Engineer: The site is a face of β-strands where aromatic side chains lie among small polar ones. How does a binder cover the greasy parts while satisfying the polar groups beside them?

The target is a nucleoplasmin-like domain-containing protein from Papaver nudicaule: MAFWSIELEPDKPFTHRFDKALGRLHISQATLGKGIIFSDYDDIRRYDKECVVQCIVGDKGPFTLCTMRLDSQKHRVSLDIEFEEEDVDVVFIVNGNRYVHLTGYYLGNNHHTEGNVPRYNFS

The starting design is an 89-residue minibinder: GDIIITITVNGDTYQLILPPGVEINVGNYSKGDVVSSDLSKLIALAKNYADIDDDVDYDVEEKDNETTITVTYEEDGEEEEVTITITVQ

Computed backbone of the complex, before any changes:
Amino acid sequence: MAFWSIELEPDKPFTHRFDKALGRLHISQATLGKGIIFSDYDDIRRYDKECVVQCIVGDKGPFTLCTMRLDSQKHRVSLDIEFEEEDVDVVFIVNGNRYVHLTGYYLGNNHHTEGNVPRYNFS
Amino acid sequence: GDIIITITVNGDTYQLILPPGVEINVGNYSKGDVVSSDLSKLIALAKNYADIDDDVDYDVEEKDNETTITVTYEEDGEEEEVTITITVQ
């Protein structure tokens, strides 16, 4: 199992390519990062307080992975998200004005299942 | 055993626990060399935990079952430090 991490920029979709040699992706944590815009604009209240992390799995979605807030314990969120689908790409999206770091690992080819339905764990 | 990533910021510790068999490759490092993908990701995570925006200095020490990444930066004219420790429990 290989370590995995990505820094997501707001409003720039990131495509995670499926690599059969590494297997399925497990996401363990999301962390709020630095802000993009700290200007005089009136939108600062919404974007400063909330980022929504979403994904698109192949042609399905968007799915919400988590909602994160700077003014609470939700600037670091534990995740237990696995993508069961093989041979599909996953597109990650952040809606907000802050970077989000996703951290996890590759599973290899264990626990292979039929069907192309992502699993979520929001504990 | 489990892989424990511990990030220490101003005496506070934060842990990420990964299952046994996860491989983290900090690579061959040197200032001025290409930083490995995993090392650069760990440094970015530490910067995020410590709310660091600027460029940082780093040093990597590997012993037996422990890797320590020391991230150094300046805040308010003072040199500050964040550590990332990777251990197997």

Analyst: Every structure and binding effect here is predicted by computation, not measured. At the start, the binder's second strand, the following loop and a helix gather around target F3 and Y105. Binder E23 makes backbone hydrogen bonds with target M1 and F3, while binder N48 bonds to the backbone of target L32 and G33. Each round is compared with the best design so far.

Engineer: What does E to S at position 61 do?

Analyst: It is predicted to leave binding about the same. Neither side chain makes steady contact with the target from this spot on the third strand, so the starting design stays.

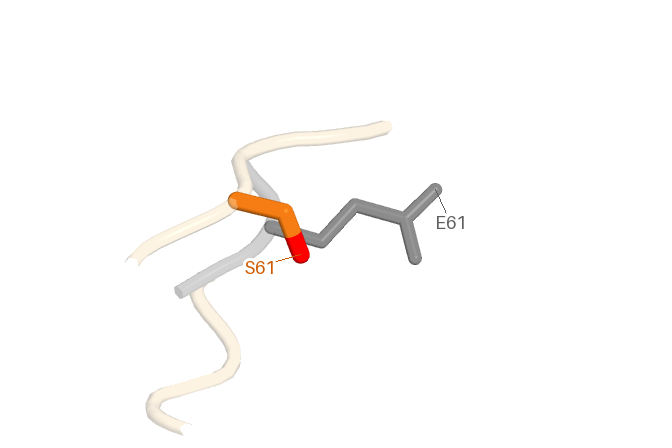
E to S at position 61, with no target residue near enough to draw; close-ups show old side chains in gray, new ones in orange and target residues in blue. Throughout, dashed lines are the polar contacts of just the one model drawn; the text counts only contacts that most of the models share.

Engineer: And L to H at position 16?

Analyst: That is predicted to improve binding greatly. On the second strand, leucine rests against target T103. Histidine keeps that contact, reaches target Q29 and hydrogen-bonds to T103. A ring with polar nitrogens probably suits these polar neighbours better than a hydrocarbon does. H16 is carried forward.

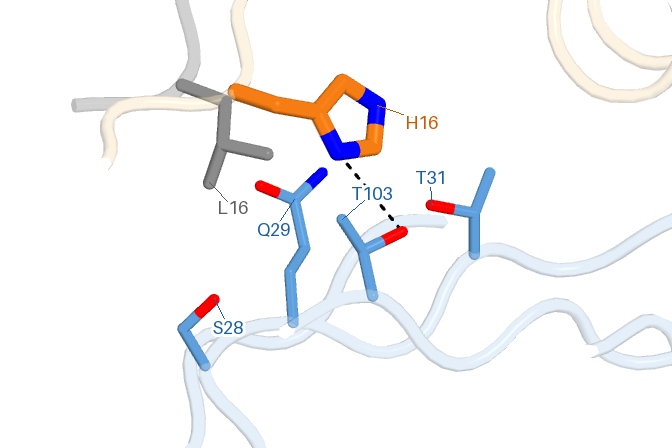
L to H at position 16, with target S28, Q29, T31 and T103.

Engineer: How about V to L at position 22 with A to K at position 44?

Analyst: The pair is predicted to impair binding severely. In the loop, leucine keeps valine's contacts with target M1, F3 and Y105 and adds A2. On the helix, alanine grazes target H101, whereas lysine lies against target E7. Binder N48 loses its bond to target L32. Neither substitution can be blamed alone, and both are dropped.

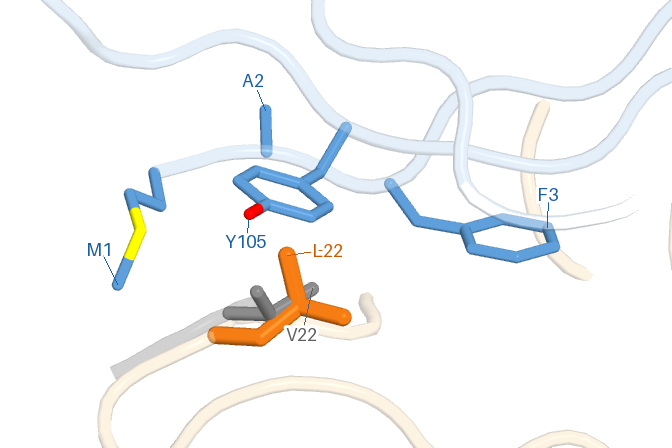
V to L at position 22, with target M1, A2, F3 and Y105.

Engineer: What about I to K at position 5 and L to F at position 45?

Analyst: Together they are predicted to impair binding sharply, leaving no reliable model of the complex. Binder I5 normally touches target F3, and binder L45 touches target H101. Burying a charge or crowding the helix could each be responsible. Neither is kept.

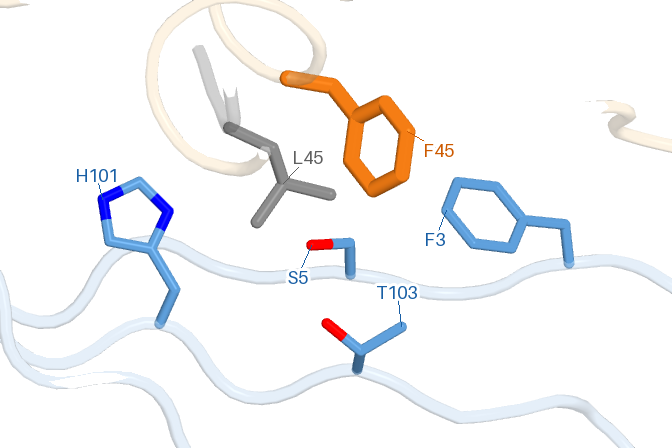
L to F at position 45, overlaid on the earlier pose, with target F3, S5, H101 and T103.

Engineer: What comes of D to Y at position 51?

Analyst: Predicted binding is essentially unchanged. The loop aspartate only brushes target K34, while tyrosine lies against both G33 and K34. Binder N48 again loses its bond to target L32, so gain and loss may cancel. D51 stays.

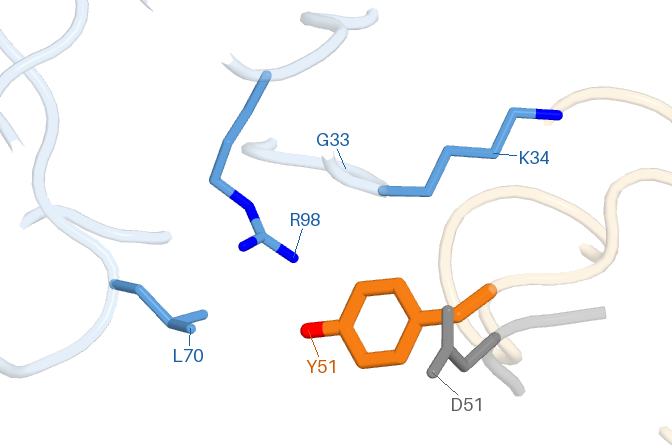
D to Y at position 51, with target G33, K34, L70 and R98.

Engineer: And V to I at position 22?

Analyst: It is predicted to impair binding badly, so valine stays. Isoleucine touches the same target residues, M1, F3 and Y105. The bond from binder N48 to target L32 disappears, but it also does in the neutral previous round, so the contacts don't explain the drop. Perhaps the loop has no room for another carbon.

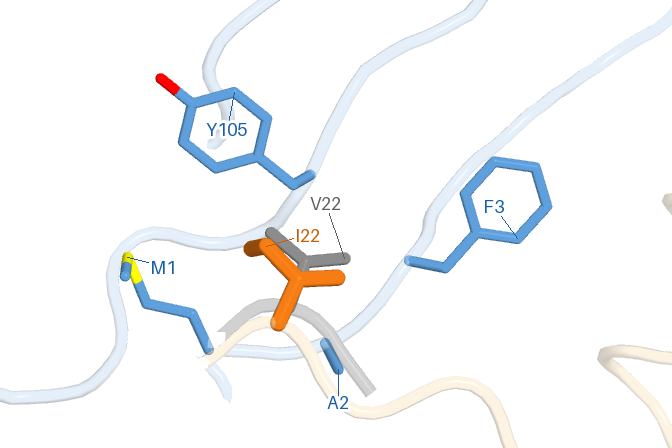
V to I at position 22, with target M1, A2, F3 and Y105.

Engineer: What happens with T to S at position 6 and H to Q at position 16?

Analyst: This combination is predicted to impair binding heavily and is discarded. Position 6 has no steady target contact either way. Glutamine still touches target Q29 and T103 but lacks histidine's hydrogen bond. That is the likelier cause, although the round doesn't isolate it.

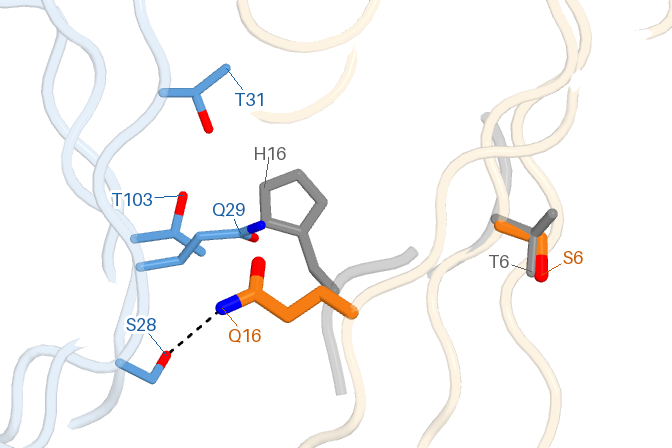
H to Q at position 16, accompanied by T to S at position 6, with target S28, Q29, T31 and T103.

Engineer: How do I to L at position 5 and P to V at position 19 fare?

Analyst: They are predicted to impair binding greatly, and the binder has no convincing placement. The original isoleucine meets target F3, and the proline meets target Y105. Both replacements are hydrophobic, so shape or backbone preference may matter at one or both positions. Neither is retained.

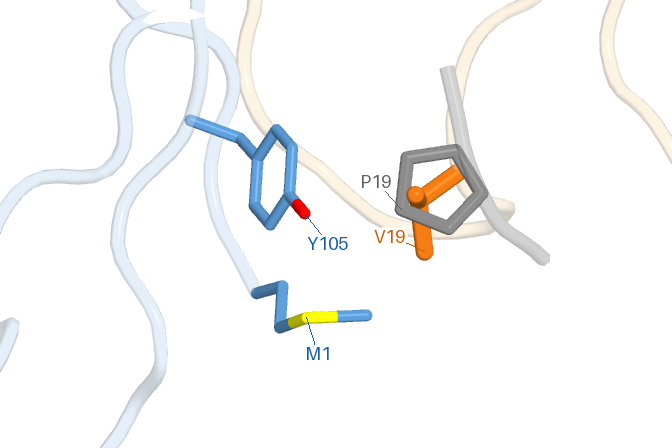
P to V at position 19, overlaid on the earlier pose, with target M1 and Y105.

Engineer: And Y to M at position 29?

Analyst: Binding is predicted to stay much as it is. This binder loop position has no lasting contact with the target before or after, and the tyrosine remains.

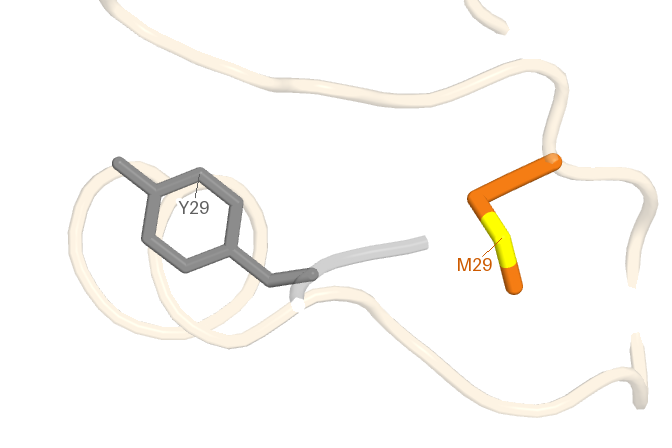
Y to M at position 29, with the old binder overlaid on the new pose and no target residue near enough to draw.

Engineer: What of V to H at position 22 with D to E at position 38?

Analyst: The two are predicted to impair binding severely, with no dependable pose. Binder V22 and D38 both border target F3, and both replacements are larger. Crowding is plausible, but their effects can't be separated, and both are set aside.

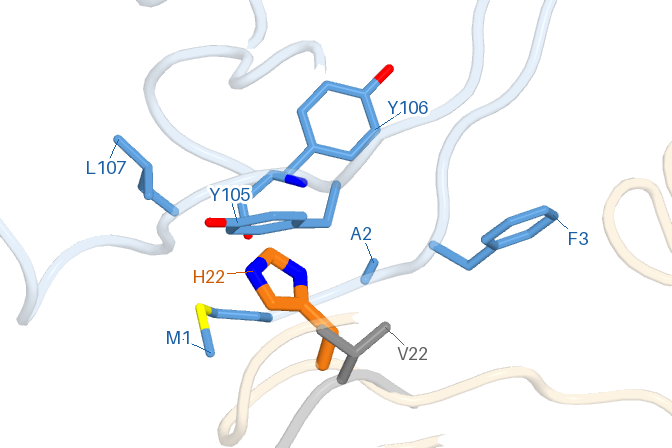
V to H at position 22, overlaid on the earlier pose, with target M1, F3, Y105 and their neighbours.

Engineer: What does P to I at position 19 do?

Analyst: By itself it is predicted to impair binding sharply, leaving the pose uncertain. Proline sits against target Y105 and restricts the backbone as the loop begins. Isoleucine, like valine earlier, offers a greasy surface without that restraint, which may explain the loss. P19 stays.

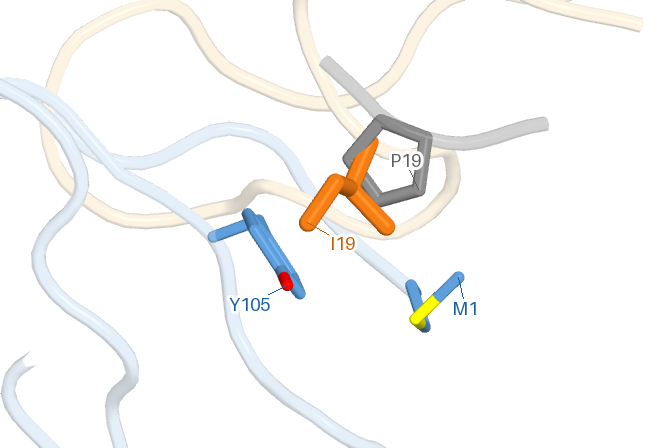
P to I at position 19, overlaid on the earlier pose, with target M1 and Y105.

Engineer: How about L to F at position 18 and S to N at position 36?

Analyst: These are predicted to improve binding. In the best design so far, leucine touches target F3; phenylalanine spans F3, G104 and Y105. Glycine's lack of a side chain may leave room for the ring. Position 36 has no steady target contact either way, and binder K41 loses touch with target S5. Phenylalanine is the probable contributor, though it isn't tested alone. Both are carried forward.

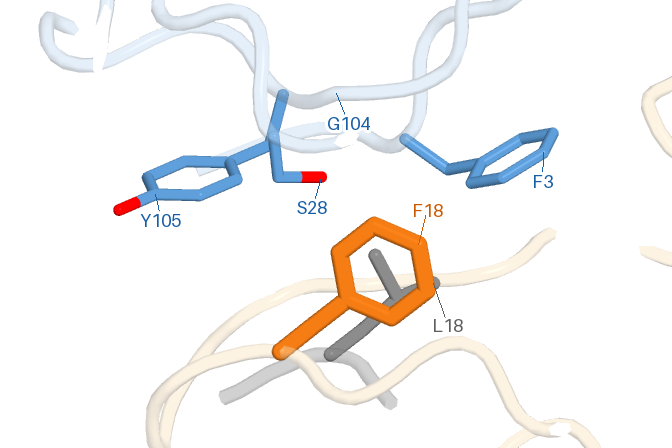
L to F at position 18, with target F3, S28, G104 and Y105.

Engineer: And H to L at position 16 with K to I at position 41?

Analyst: That pair is predicted to impair binding greatly and yields no trustworthy pose. Leucine cannot make histidine's hydrogen bond to target T103, which fits the earlier comparison. Replacing the lysine beside target F3 may add to the damage. Both are dropped.

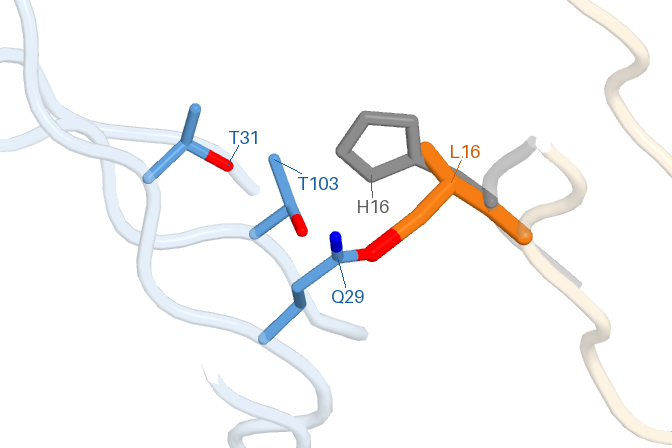
H to L at position 16, with target Q29, T31 and T103.

Engineer: What follows from A to V at position 44?

Analyst: Valine is predicted to improve binding. Alanine only skims target H101, while valine lightly touches both H101 and E7. It may fill a little space beside the helix, though such faint contacts explain little. V44 joins the best design so far.

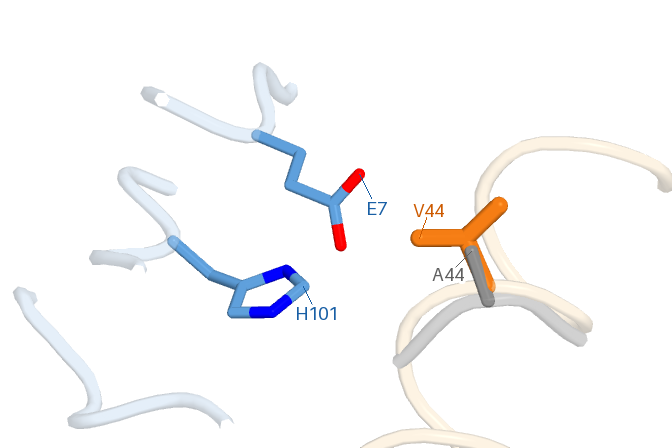
A to V at position 44, with target E7 and H101.

Engineer: And L to E at position 42?

Analyst: It is predicted to impair binding badly, and no credible pose emerges. This helix leucine lies against target F3. Glutamate would put a charge against that nonpolar ring, probably at a high cost in shedding water. Leucine stays.

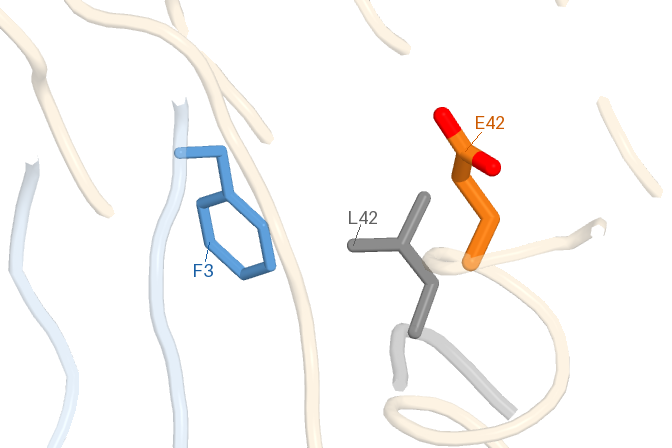
L to E at position 42, overlaid on the earlier pose, with target F3.

Engineer: What about H to N at position 16?

Analyst: Asparagine is predicted to impair binding severely, with the binder's placement left in doubt. Histidine contacts target Q29 and hydrogen-bonds to T103. Given the glutamine and leucine variants too, the ring's reach and bonding geometry seem to matter more than polarity alone. H16 is retained.

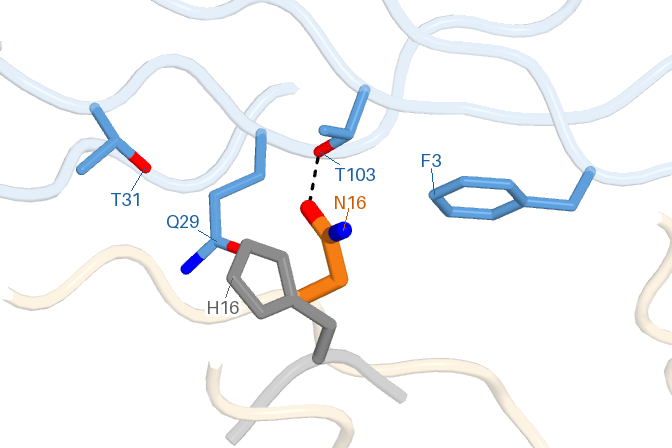
H to N at position 16, with target F3, Q29, T31 and T103.

Engineer: Which design comes out best overall?

Analyst: The one with L to H at position 16, L to F at position 18, S to N at position 36 and A to V at position 44. It is predicted to improve binding greatly over the start, and its interface is modelled with confidence.

Its sequence is: GDIIITITVNGDTYQHIFPPGVEINVGNYSKGDVVNSDLSKLIVLAKNYADIDDDVDYDVEEKDNETTITVTYEEDGEEEEVTITITVQ

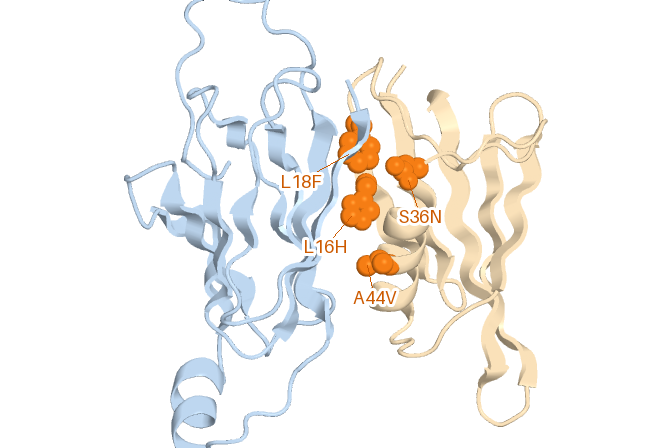
The final complex, with the target in pale blue, the binder in pale orange and side chains that differ from the start as orange spheres.

Engineer: So what does this target want from a binder?

Analyst: The predictions favor a closely fitted, largely hydrophobic cover over target F3 and Y105. Binder I5, F18, P19, V22, I24 and L42 supply it, flanked by D38 and K41 and by the backbone bonds of E23. They favor histidine at binder position 16 to bond with target T103, proline at 19, valine at 22 and 44, and probably an aromatic ring at 18.

Further along, binder L45 covers target H101 and T103, and binder Y14 and Y49 meet target R76. Binder N48 bonds to the backbone of target L32, and binder D53 forms a salt bridge with target K34. These contacts are modelled, but no substitution tests them individually.

The predictions argue against a charge at binder position 42, a larger side chain at 22, and replacing H16 or P19, while the substitutions at 29, 51 and 61 offer no gain.